The surface that the binder covered was a stretch of helix with neighbouring loops, where exposed hydrophobic side chains lay among many acidic ones. It belonged to the adenylate kinase isoenzyme 6 homolog from Eimeriidae, and the binder was a 72-residue minibinder that faced it with a four-stranded sheet. Every structure and every effect on binding described here was computed, and none was measured.

Target sequence: MQRRPNILVTGTPGVGKTTFCQQLAEDLDLEHINVGKLISDESLFQEWDDELKCSIFDEDKVADRLNELLSSGGKLVDFHSCDFMEPSWFALVFVLRAETHIIYDRLAARHYSESKIQENVQSEIFQVLLDEATETFGEEKVTQLQSNVMDDLTTNIAVATQKYQAALGVACGQ

Starting binder: SRPRIVIFIRRGLVRVYLVREDGRAQHFKSFRVPRDEPNRREVFKRRLEEAIREAKREIGEDAEVEIIELDQ

Folding the sequences together gives this model.
């Protein structure tokens, strides 16, 4: 059986990546890999540097693990960072976007501090994840999806399904 | 308003943006210090300081610098 394409889903915390990924993975019979959970469960997590006042994760451990998991195909990867990933791992990359007031409200509902909410709102305003994904994978692989209202989920699933079916057609020589 | 240099730091990845007086933002540069870099902490500090200097040369020495550390 031909190896099925892998999908990456990225975007600022608060855009709804996990909900989208859970639904899409179920619909397409893909294995959903939440990288944040993977890092935590397998202790691939970042090391805090007290002097630099920032988190530095072991990107090689995460990359090695993803390379292993993605080799069999049929995976849907969910993460808010992608610059360390290999372009060849994914046939499709989706960047979920949301209006800033929606990100604000979603993160506030999760009881994020005001400073953390503002940091993520600024990240979305500056399109940090879109830039990161475009630089890593190229514009041709990247599709932006708006994730503002509940009806967007249905629309986004339909778009992602169509693109996945097209990618399957290419993999099968159609 | 004043020109600004906005710097996002996430897990050692640094992204630098120039924000001009009209509020338009432009990606300027990004970098990550490799895991196996000798003296990684000092290299990170040095590259961050250099990136700030380069950004100020581009947008103005009086630009405000804002550093935003993003959660994982």
């Amino acid at each position: 059986m031909q190896r099925r394409p892998n999908i990456l889903v990225t975007g600022t915390p608060g855009v709804g990546k996990t909900t989208f990924c859970q639904q899409l993975a179920e619909d397409l019979d893909l294995e959903h890999i939440n990288v944040g959970k993977l890092i935590s469960d397998e202790s691939l997590f970042q090391e805090w540097d007290d002097e630099l006042k920032c988190s530095i994760f072991d990107e090689d451990k995460v990359a090695d693990r993803l390379n292993e998991l993605l080799s069999s195909g049929g995976k849907l990867v969910d993460f808010h960072s992608c610059d360390f990933m290999e372009p060849s791992w994914f046939a499709l990359v989706f960047v979920l976007r949301a209006e800033t007031h929606i990100i604000y409200d979603r993160l506030a509902a999760r009881h994020y501090s005001e400073s953390k909410i503002q940091e993520n709102v600024q990240s979305e305003i500056f399109q940090v994840l879109l830039d990161e994904a475009t630089e890593t994978f190229g514009e041709e692989k990247v599709t932006q999806l708006q994730s503002n209202v509940m009806d967007d989920l249905t629309t986004n699933i339909a778009v992602a399904t169509q693109k996945y079916q097209a990618a399957l057609g290419v993999a099968c020589g159609q | 308003s004043r020109p600004r240099i906005v710097i996002f730091i996430r897990r050692g990845l640094v992204r630098v943006y120039l924000v001009r007086e009209d509020g338009r933002a432009q990606h300027f540069k990004s970098f990550r210090v490799p895991r196996d870099e000798p003296n990684r902490r000092e290299v990170f500090k040095r590259r961050l300081e250099e990136a700030i200097r380069e950004a100020k040369r581009e947008i103005g020495e009086d630009a405000e610098v804002e550093i935003i550390e993003l959660d994982q």

Each design carried one or two binder substitutions and was compared with the working design, the best found up to that point.

## Design 1: p.Arg40Lys

With p.Arg40Lys, predicted affinity was essentially unchanged. Position 40, in the binder's helix, made no lasting contact with the target as either arginine or lysine, which probably explains why this exchange of positive side chains mattered so little. The starting binder remained the working design.

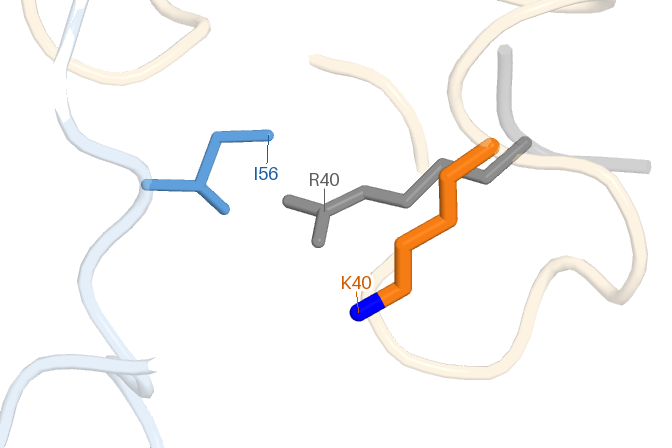
The p.Arg40Lys substitution near target Ile56, with the old side chain gray, the new one orange and target residues blue. In every panel, a dashed line is a polar contact in that particular model; the discussion ignores those that don't recur across predictions.

## Design 2: p.Arg15Glu and p.Ala25Ile

Combining p.Arg15Glu with p.Ala25Ile sent computed binding sharply down. Arg15, on the binder's second strand, had formed salt bridges with target Asp131 and Glu135. Glutamate lost these and put a negative charge beside Glu135. On the third strand, Ile25 rested against target Phe126, as alanine had. Repulsion was the likelier cause, although the pair alone could not establish that.

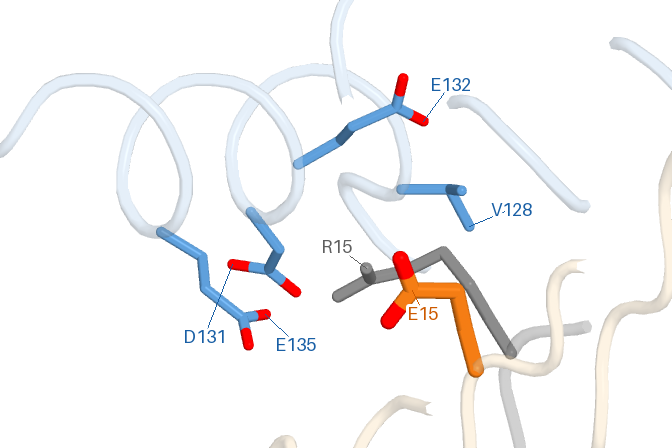
The p.Arg15Glu substitution with target Val128, Asp131, Glu132 and Glu135.

## Design 3: p.Tyr17Met and p.Arg41Asn

The design carrying p.Tyr17Met and p.Arg41Asn ranked far lower. Binder Tyr17, on the second strand, had lain against target Phe126 and Val128 and hydrogen-bonded to Asp131. Arg41, in the binder's helix, had paired with target Asp49. No reliable complex emerged for the variant, so its contacts were unknown and either loss could have been responsible.

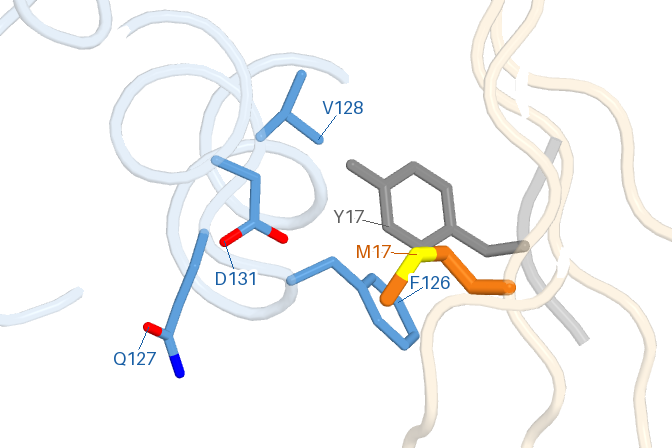
The p.Tyr17Met substitution with target Phe126, Gln127, Val128 and Asp131.

## Design 4: p.Leu13Ile

After p.Leu13Ile, the modelled interaction was about as strong as before. Isoleucine on the binder's second strand leaned on target Asp83, just as leucine had, suggesting that similar bulk served equally well. Nearby, binder Arg11 traded its hydrogen bond to target Gln46 for contacts with Ser81 and Asp83. The substitution was not kept.

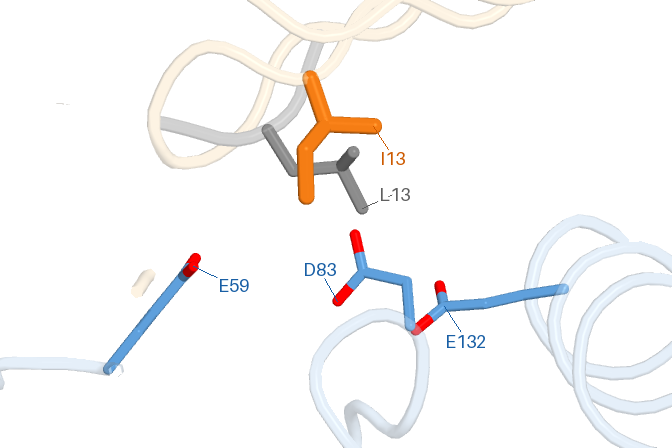
The p.Leu13Ile substitution with target Glu59, Asp83 and Glu132.

## Design 5: p.Glu66Val and p.Leu70Glu

Predicted affinity decreased steeply with p.Glu66Val and p.Leu70Glu. Both lay on the binder's fourth strand, where Glu66 had no consistent target contact and Leu70 sat against target Glu119 and Ser123. The variant could not be placed on the target with confidence. Replacing a hydrophobic contact with an acid next to Glu119 was a plausible, unconfirmed cause.

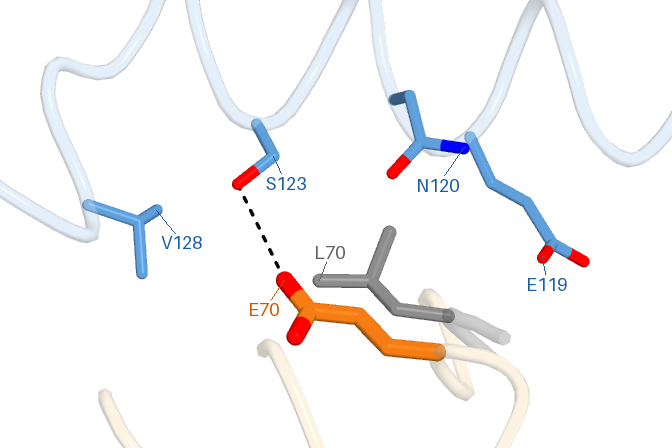
The p.Leu70Glu substitution with target Glu119, Asn120, Ser123 and Val128.

## Design 6: p.Ala25Ile and p.Asp71Glu

Together, p.Ala25Ile and p.Asp71Glu increased predicted affinity, and this became the working design. Binder position 25 still met target Phe126, now with a larger hydrophobic side chain that could presumably cover more of the ring. Near the binder's tail, Glu71 stayed against target Lys116 but lacked the salt bridge that aspartate had made. Finding Ile25 in an improved design also strengthened the case against Glu15 in design 2.

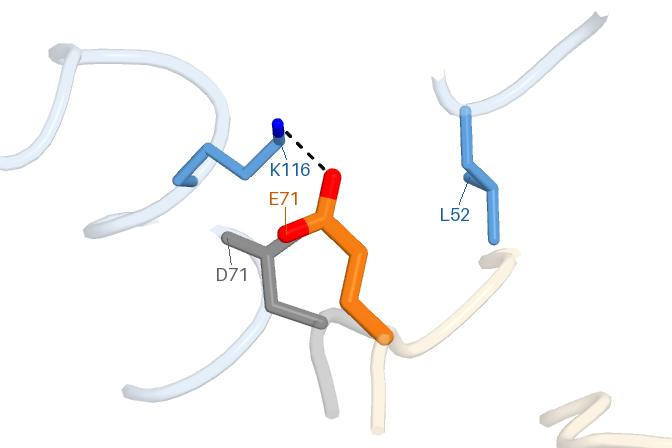
The p.Asp71Glu substitution with target Leu52 and Lys116.

## Design 7: p.Phe8Tyr and p.Gln72Glu

With p.Phe8Tyr and p.Gln72Glu, the modelled interaction got much weaker. Phe8, on the binder's first strand, had nestled among target Gln122, Ser123, Phe126 and Val128. Tyrosine kept most of that packing and hydrogen-bonded to Gln122 and the Ser123 backbone. The binder's terminal Gln72 had only grazed the target, whereas glutamate formed a salt bridge with target Lys17 and a hydrogen bond to His80. These gains did not explain the drop, though burying polar groups can cost more than their new bonds repay.

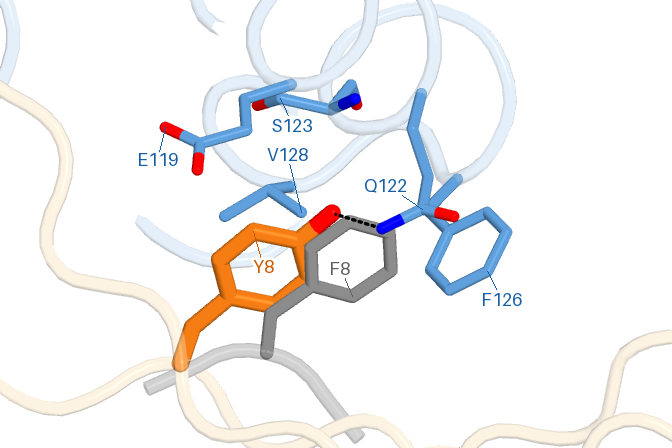
The p.Phe8Tyr substitution with target Glu119, Gln122, Ser123, Phe126 and Val128.

## Design 8: p.Tyr17Asp and p.Glu69Lys

Computed binding went down heavily with p.Tyr17Asp and p.Glu69Lys. Binder Asp17 still touched target Phe126, but tyrosine's contact with Val128 and hydrogen bond to Asp131 were gone, and the binder shifted. Position 69, on its fourth strand, merely brushed target Glu119 before and after. The contacts therefore pointed toward position 17, where a short acid seemed ill suited to a hydrophobic patch with an acidic edge.

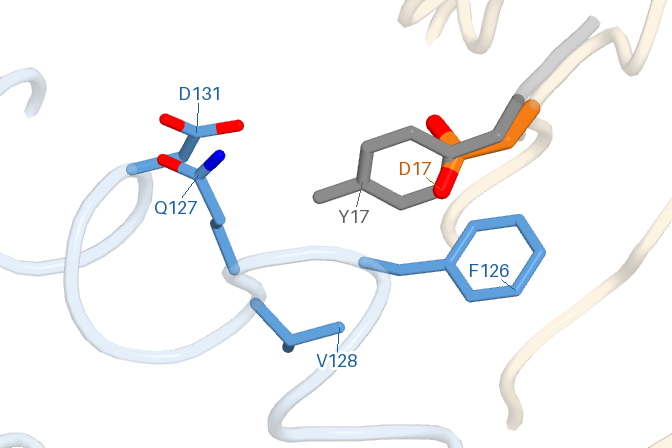
The p.Tyr17Asp substitution with target Phe126, Gln127, Val128 and Asp131.

## Design 9: p.Leu13Phe and p.Arg32Glu

The pairing of p.Leu13Phe and p.Arg32Glu ranked level with the working design and was not kept. Binder Phe13 retained leucine's contact with target Asp83 but not with Glu132. On the binder's third strand, Arg32 had formed salt bridges with target Glu59 and Asp83, while Glu32 brought a like charge near Glu59. Binder Arg11 picked up salt bridges with those same acids, which may have offset the reversal.

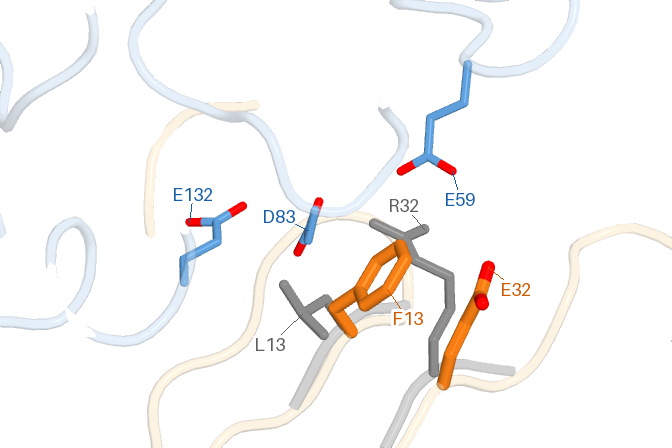
The p.Leu13Phe and p.Arg32Glu substitutions with target Glu59, Asp83 and Glu132.

## Design 10: p.Tyr17Lys

Predicted affinity was lower with p.Tyr17Lys. The binder's lysine formed a salt bridge with target Asp131, lay against Phe126 and hydrogen-bonded to its backbone, but lost tyrosine's contact with Val128. Because this substitution came alone, it suggested that a complementary charge could not replace the broad ring, which offered both packing and a polar tip.

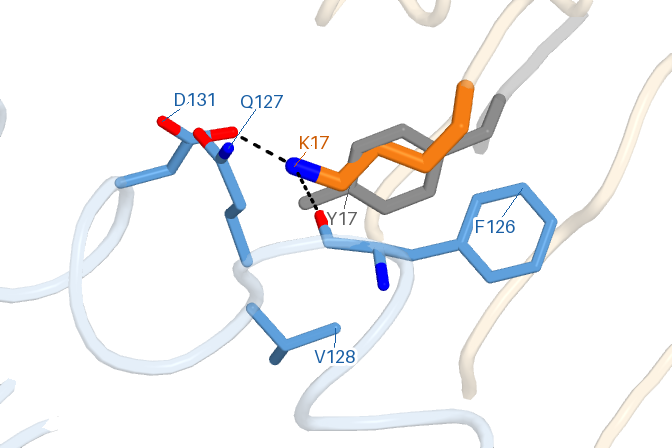
The p.Tyr17Lys substitution with target Phe126, Gln127, Val128 and Asp131.

## Design 11: p.Glu71Asp

The reversion p.Glu71Asp left computed binding about where it was. Binder Asp71 regained the salt bridge with target Lys116, while also sitting near the like charge of Glu119. Glu71 stayed in the working design, but since either acid served, the gain in design 6 most likely came from Ile25.

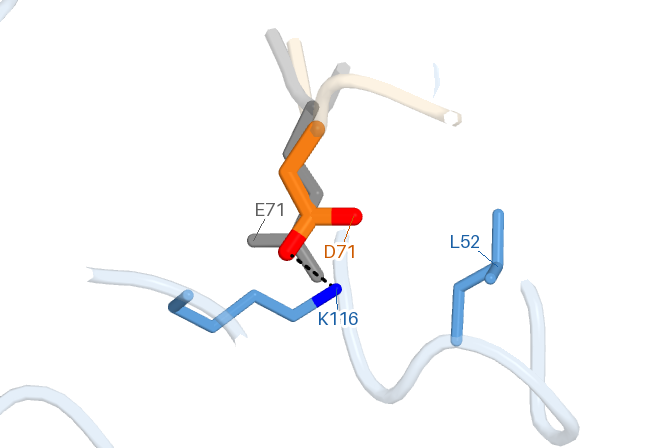
The p.Glu71Asp substitution with target Leu52 and Lys116.

## Design 12: p.Phe8Ile

On its own, p.Phe8Ile made the modelled interaction far weaker. Isoleucine still reached target Phe126 and Val128, but no longer Gln122 or Ser123. The binder moved, and its Tyr17 came away from Val128. Hydrophobicity alone was apparently insufficient here, and the reach and flat shape of phenylalanine seemed to help seat the sheet.

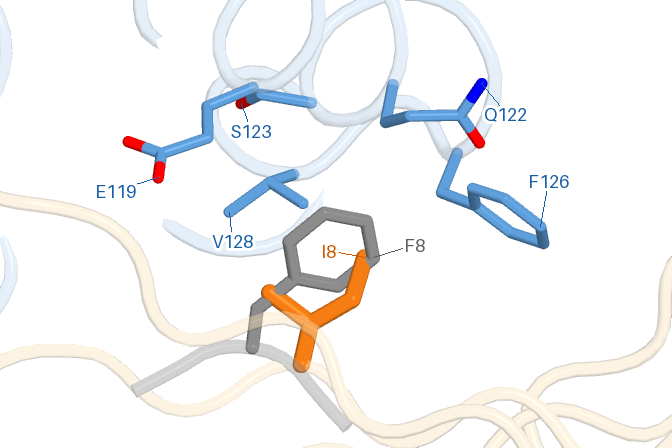
The p.Phe8Ile substitution with target Glu119, Gln122, Ser123, Phe126 and Val128.

## Design 13: p.Arg15Met and p.Arg35Tyr

With p.Arg15Met and p.Arg35Tyr, computed binding went up, and both entered the working design. Binder Met15 gave up the salt bridges to target Asp131 and Glu135 and lay along Asp131 and Glu132. In a binder loop, Tyr35 exchanged a salt bridge with target Asp58 for packing against Gln46. Binder Arg11 also paired with target Glu59 and Asp83.

Neither substitution could be credited separately. Still, position 15 evidently did not require a positive charge, so the trouble in design 2 probably lay in adding a negative one.

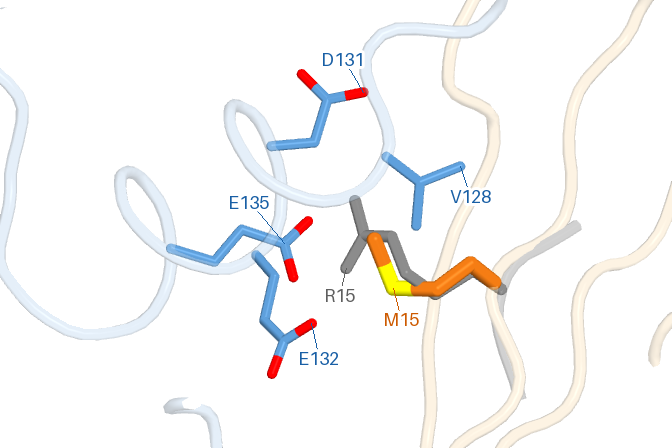
The p.Arg15Met substitution with target Val128, Asp131, Glu132 and Glu135.

## Design 14: p.Arg4Ala and p.Ser30Asp

A large decrease in predicted affinity followed p.Arg4Ala and p.Ser30Asp. Position 4, on the binder's first strand, had no persistent contact in either form. Ser30, on the third, had hydrogen-bonded to target Glu135, which aspartate scarcely reached. The binder shifted, and its Met15 lost hold of target Asp131 and Glu132. Replacing a hydrogen-bond donor with an acid facing another acid was the more likely cause.

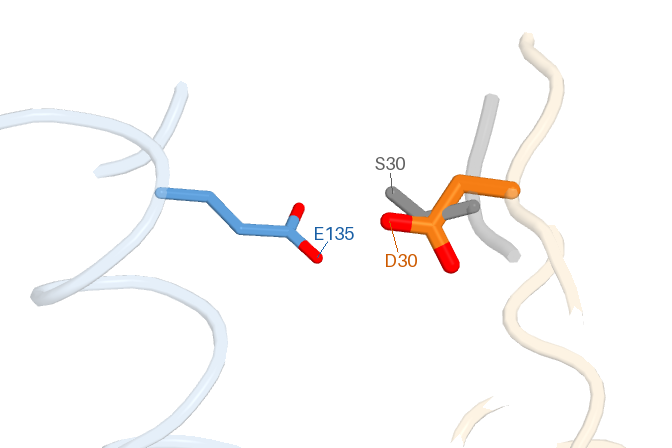
The p.Ser30Asp substitution with target Glu135.

## Design 15: p.Leu13Val and p.Leu70Ala

The design with p.Leu13Val and p.Leu70Ala ranked much lower. Binder Leu13 had rested on target Asp83 and Glu132, and Leu70 on Glu119 and Ser123. Their shorter replacements only skimmed Asp83 and Glu119, respectively, and binder Ile68 also lost touch with Glu119. Thinner packing probably accounted for the fall, though each site's share was unknown.

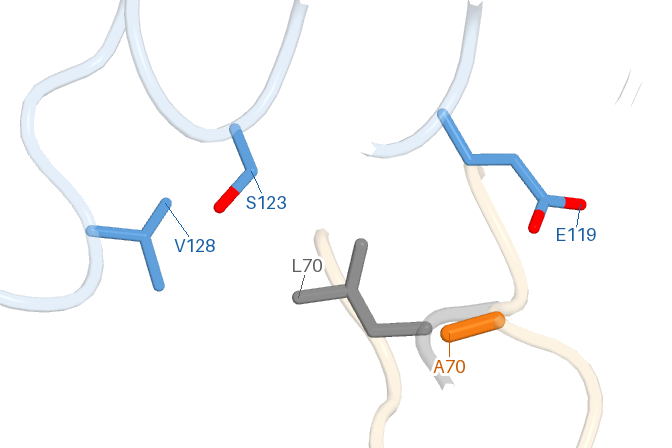
The p.Leu70Ala substitution with target Glu119, Ser123 and Val128.

## Design 16: p.Leu13Arg and p.Val19Leu

Introducing p.Leu13Arg and p.Val19Leu lowered predicted affinity. Binder Arg13 gained salt bridges with target Asp83 and Glu135 but lost leucine's contact with Glu132. Further along the second strand, Leu19 met target Phe126, as valine had. Meanwhile, binder Met15 and Tyr17 both stopped packing against target Asp131. Either larger side chain might have disturbed the strand's fit enough to outweigh the new charge pairs.

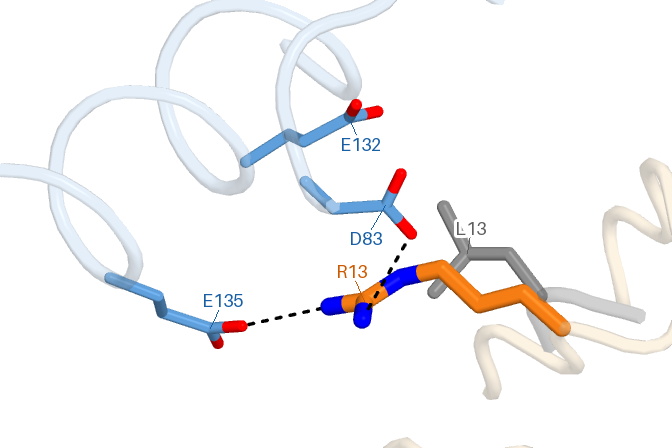
The p.Leu13Arg substitution with target Asp83, Glu132 and Glu135.

## Design 17: p.Arg32Lys

The modelled interaction got stronger with p.Arg32Lys, which was carried forward. Lysine kept the salt bridges with target Glu59 and Asp83, without arginine's packing against Asp83. Elsewhere, binder Gln72 gained a hydrogen bond to the backbone of target Ser55. The slimmer side chain may have let the binder settle better, but the contacts gave no clear explanation.

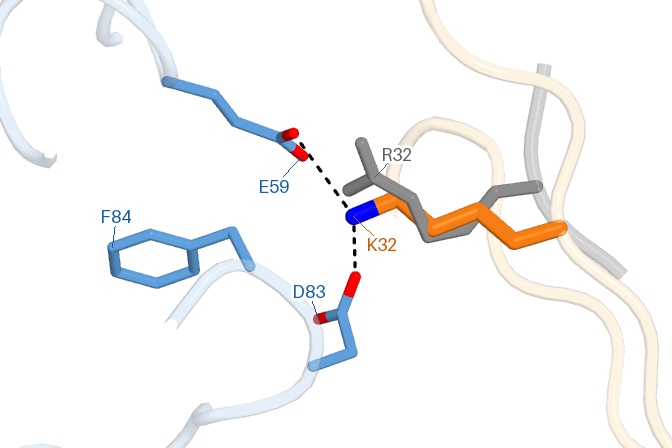
The p.Arg32Lys substitution with target Glu59, Asp83 and Phe84.

## Design 18: p.Lys32His and p.Gln72Ile

Predicted affinity was far lower with p.Lys32His and p.Gln72Ile. Binder His32, shorter and mostly uncharged, lost the salt bridges and hardly touched target Glu59 or Asp83. Ile72 kept glutamine's packing against target Ile56 and Phe57, but lost the hydrogen bonds to His80 and to the Ser55 and Phe57 backbone. Since design 9 had tolerated losing the salt bridges at position 32, the terminal hydrogen bonds may have mattered more, though neither substitution was tested alone.

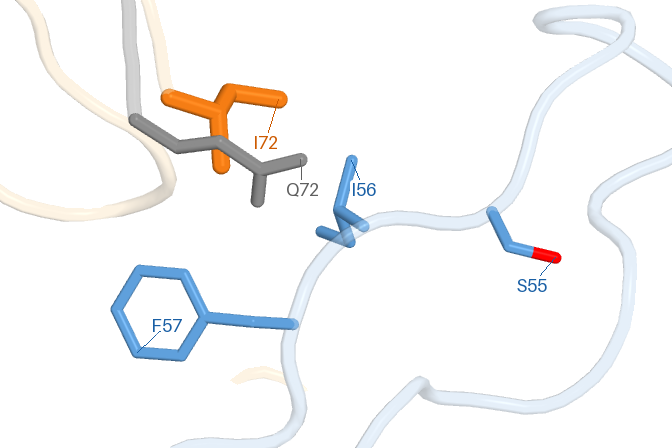
The p.Gln72Ile substitution with target Ser55, Ile56 and Phe57.

## What the predictions favored

Design 17 was the best overall. It ranked far higher than the starting binder, had a confidently modelled interface, and carried p.Arg15Met, p.Ala25Ile, p.Arg32Lys, p.Arg35Tyr and p.Asp71Glu.

Final binder: SRPRIVIFIRRGLVMVYLVREDGRIQHFKSFKVPYDEPNRREVFKRRLEEAIREAKREIGEDAEVEIIELEQ

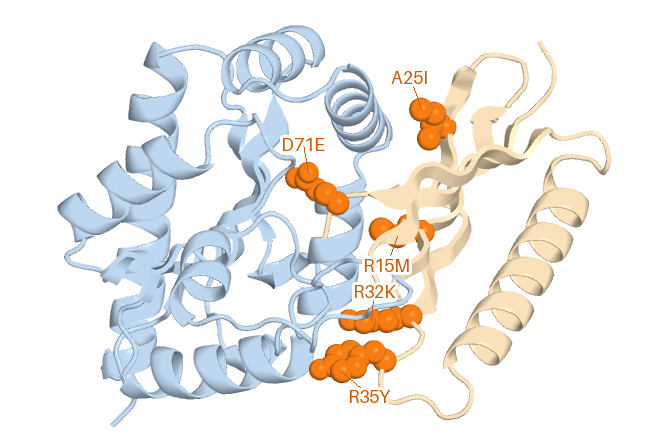
The whole final complex, with the target pale blue, the binder pale orange and the side chains that differ from the start as orange spheres.

Above all, the predictions favored close hydrophobic cover of target Phe126 and Val128. Binder Phe8 and Tyr17 supplied the rings, and neither was replaced without a loss. Val6, Val19 and the enlarged Ile25 completed the cluster around Phe126. Further along the target helix, binder Ile68 and Leu70 provided bulk against Glu119, and every design that altered Leu70 fell, though always with a second substitution present.

Around the target's acids, the favored side chains were mixed. Binder Arg10 paired with Glu132, and Arg11 and Lys32 with Glu59 and Asp83, while uncharged Met15 lay along Asp131 and Glu132. Position 13 accepted a hydrophobic residue of about leucine's size or larger. Neutral hydrogen-bond donors suited binder position 30, facing target Glu135, and position 72, facing the loop around Ile56. Positions 40 and 71 tolerated conservative exchanges.

The changes to avoid, by these predictions, were new acids at binder positions 15, 17, 30 and 70, shorter side chains at packed positions, and trading a well-fitted hydrophobic contact for an extra salt bridge or hydrogen bond.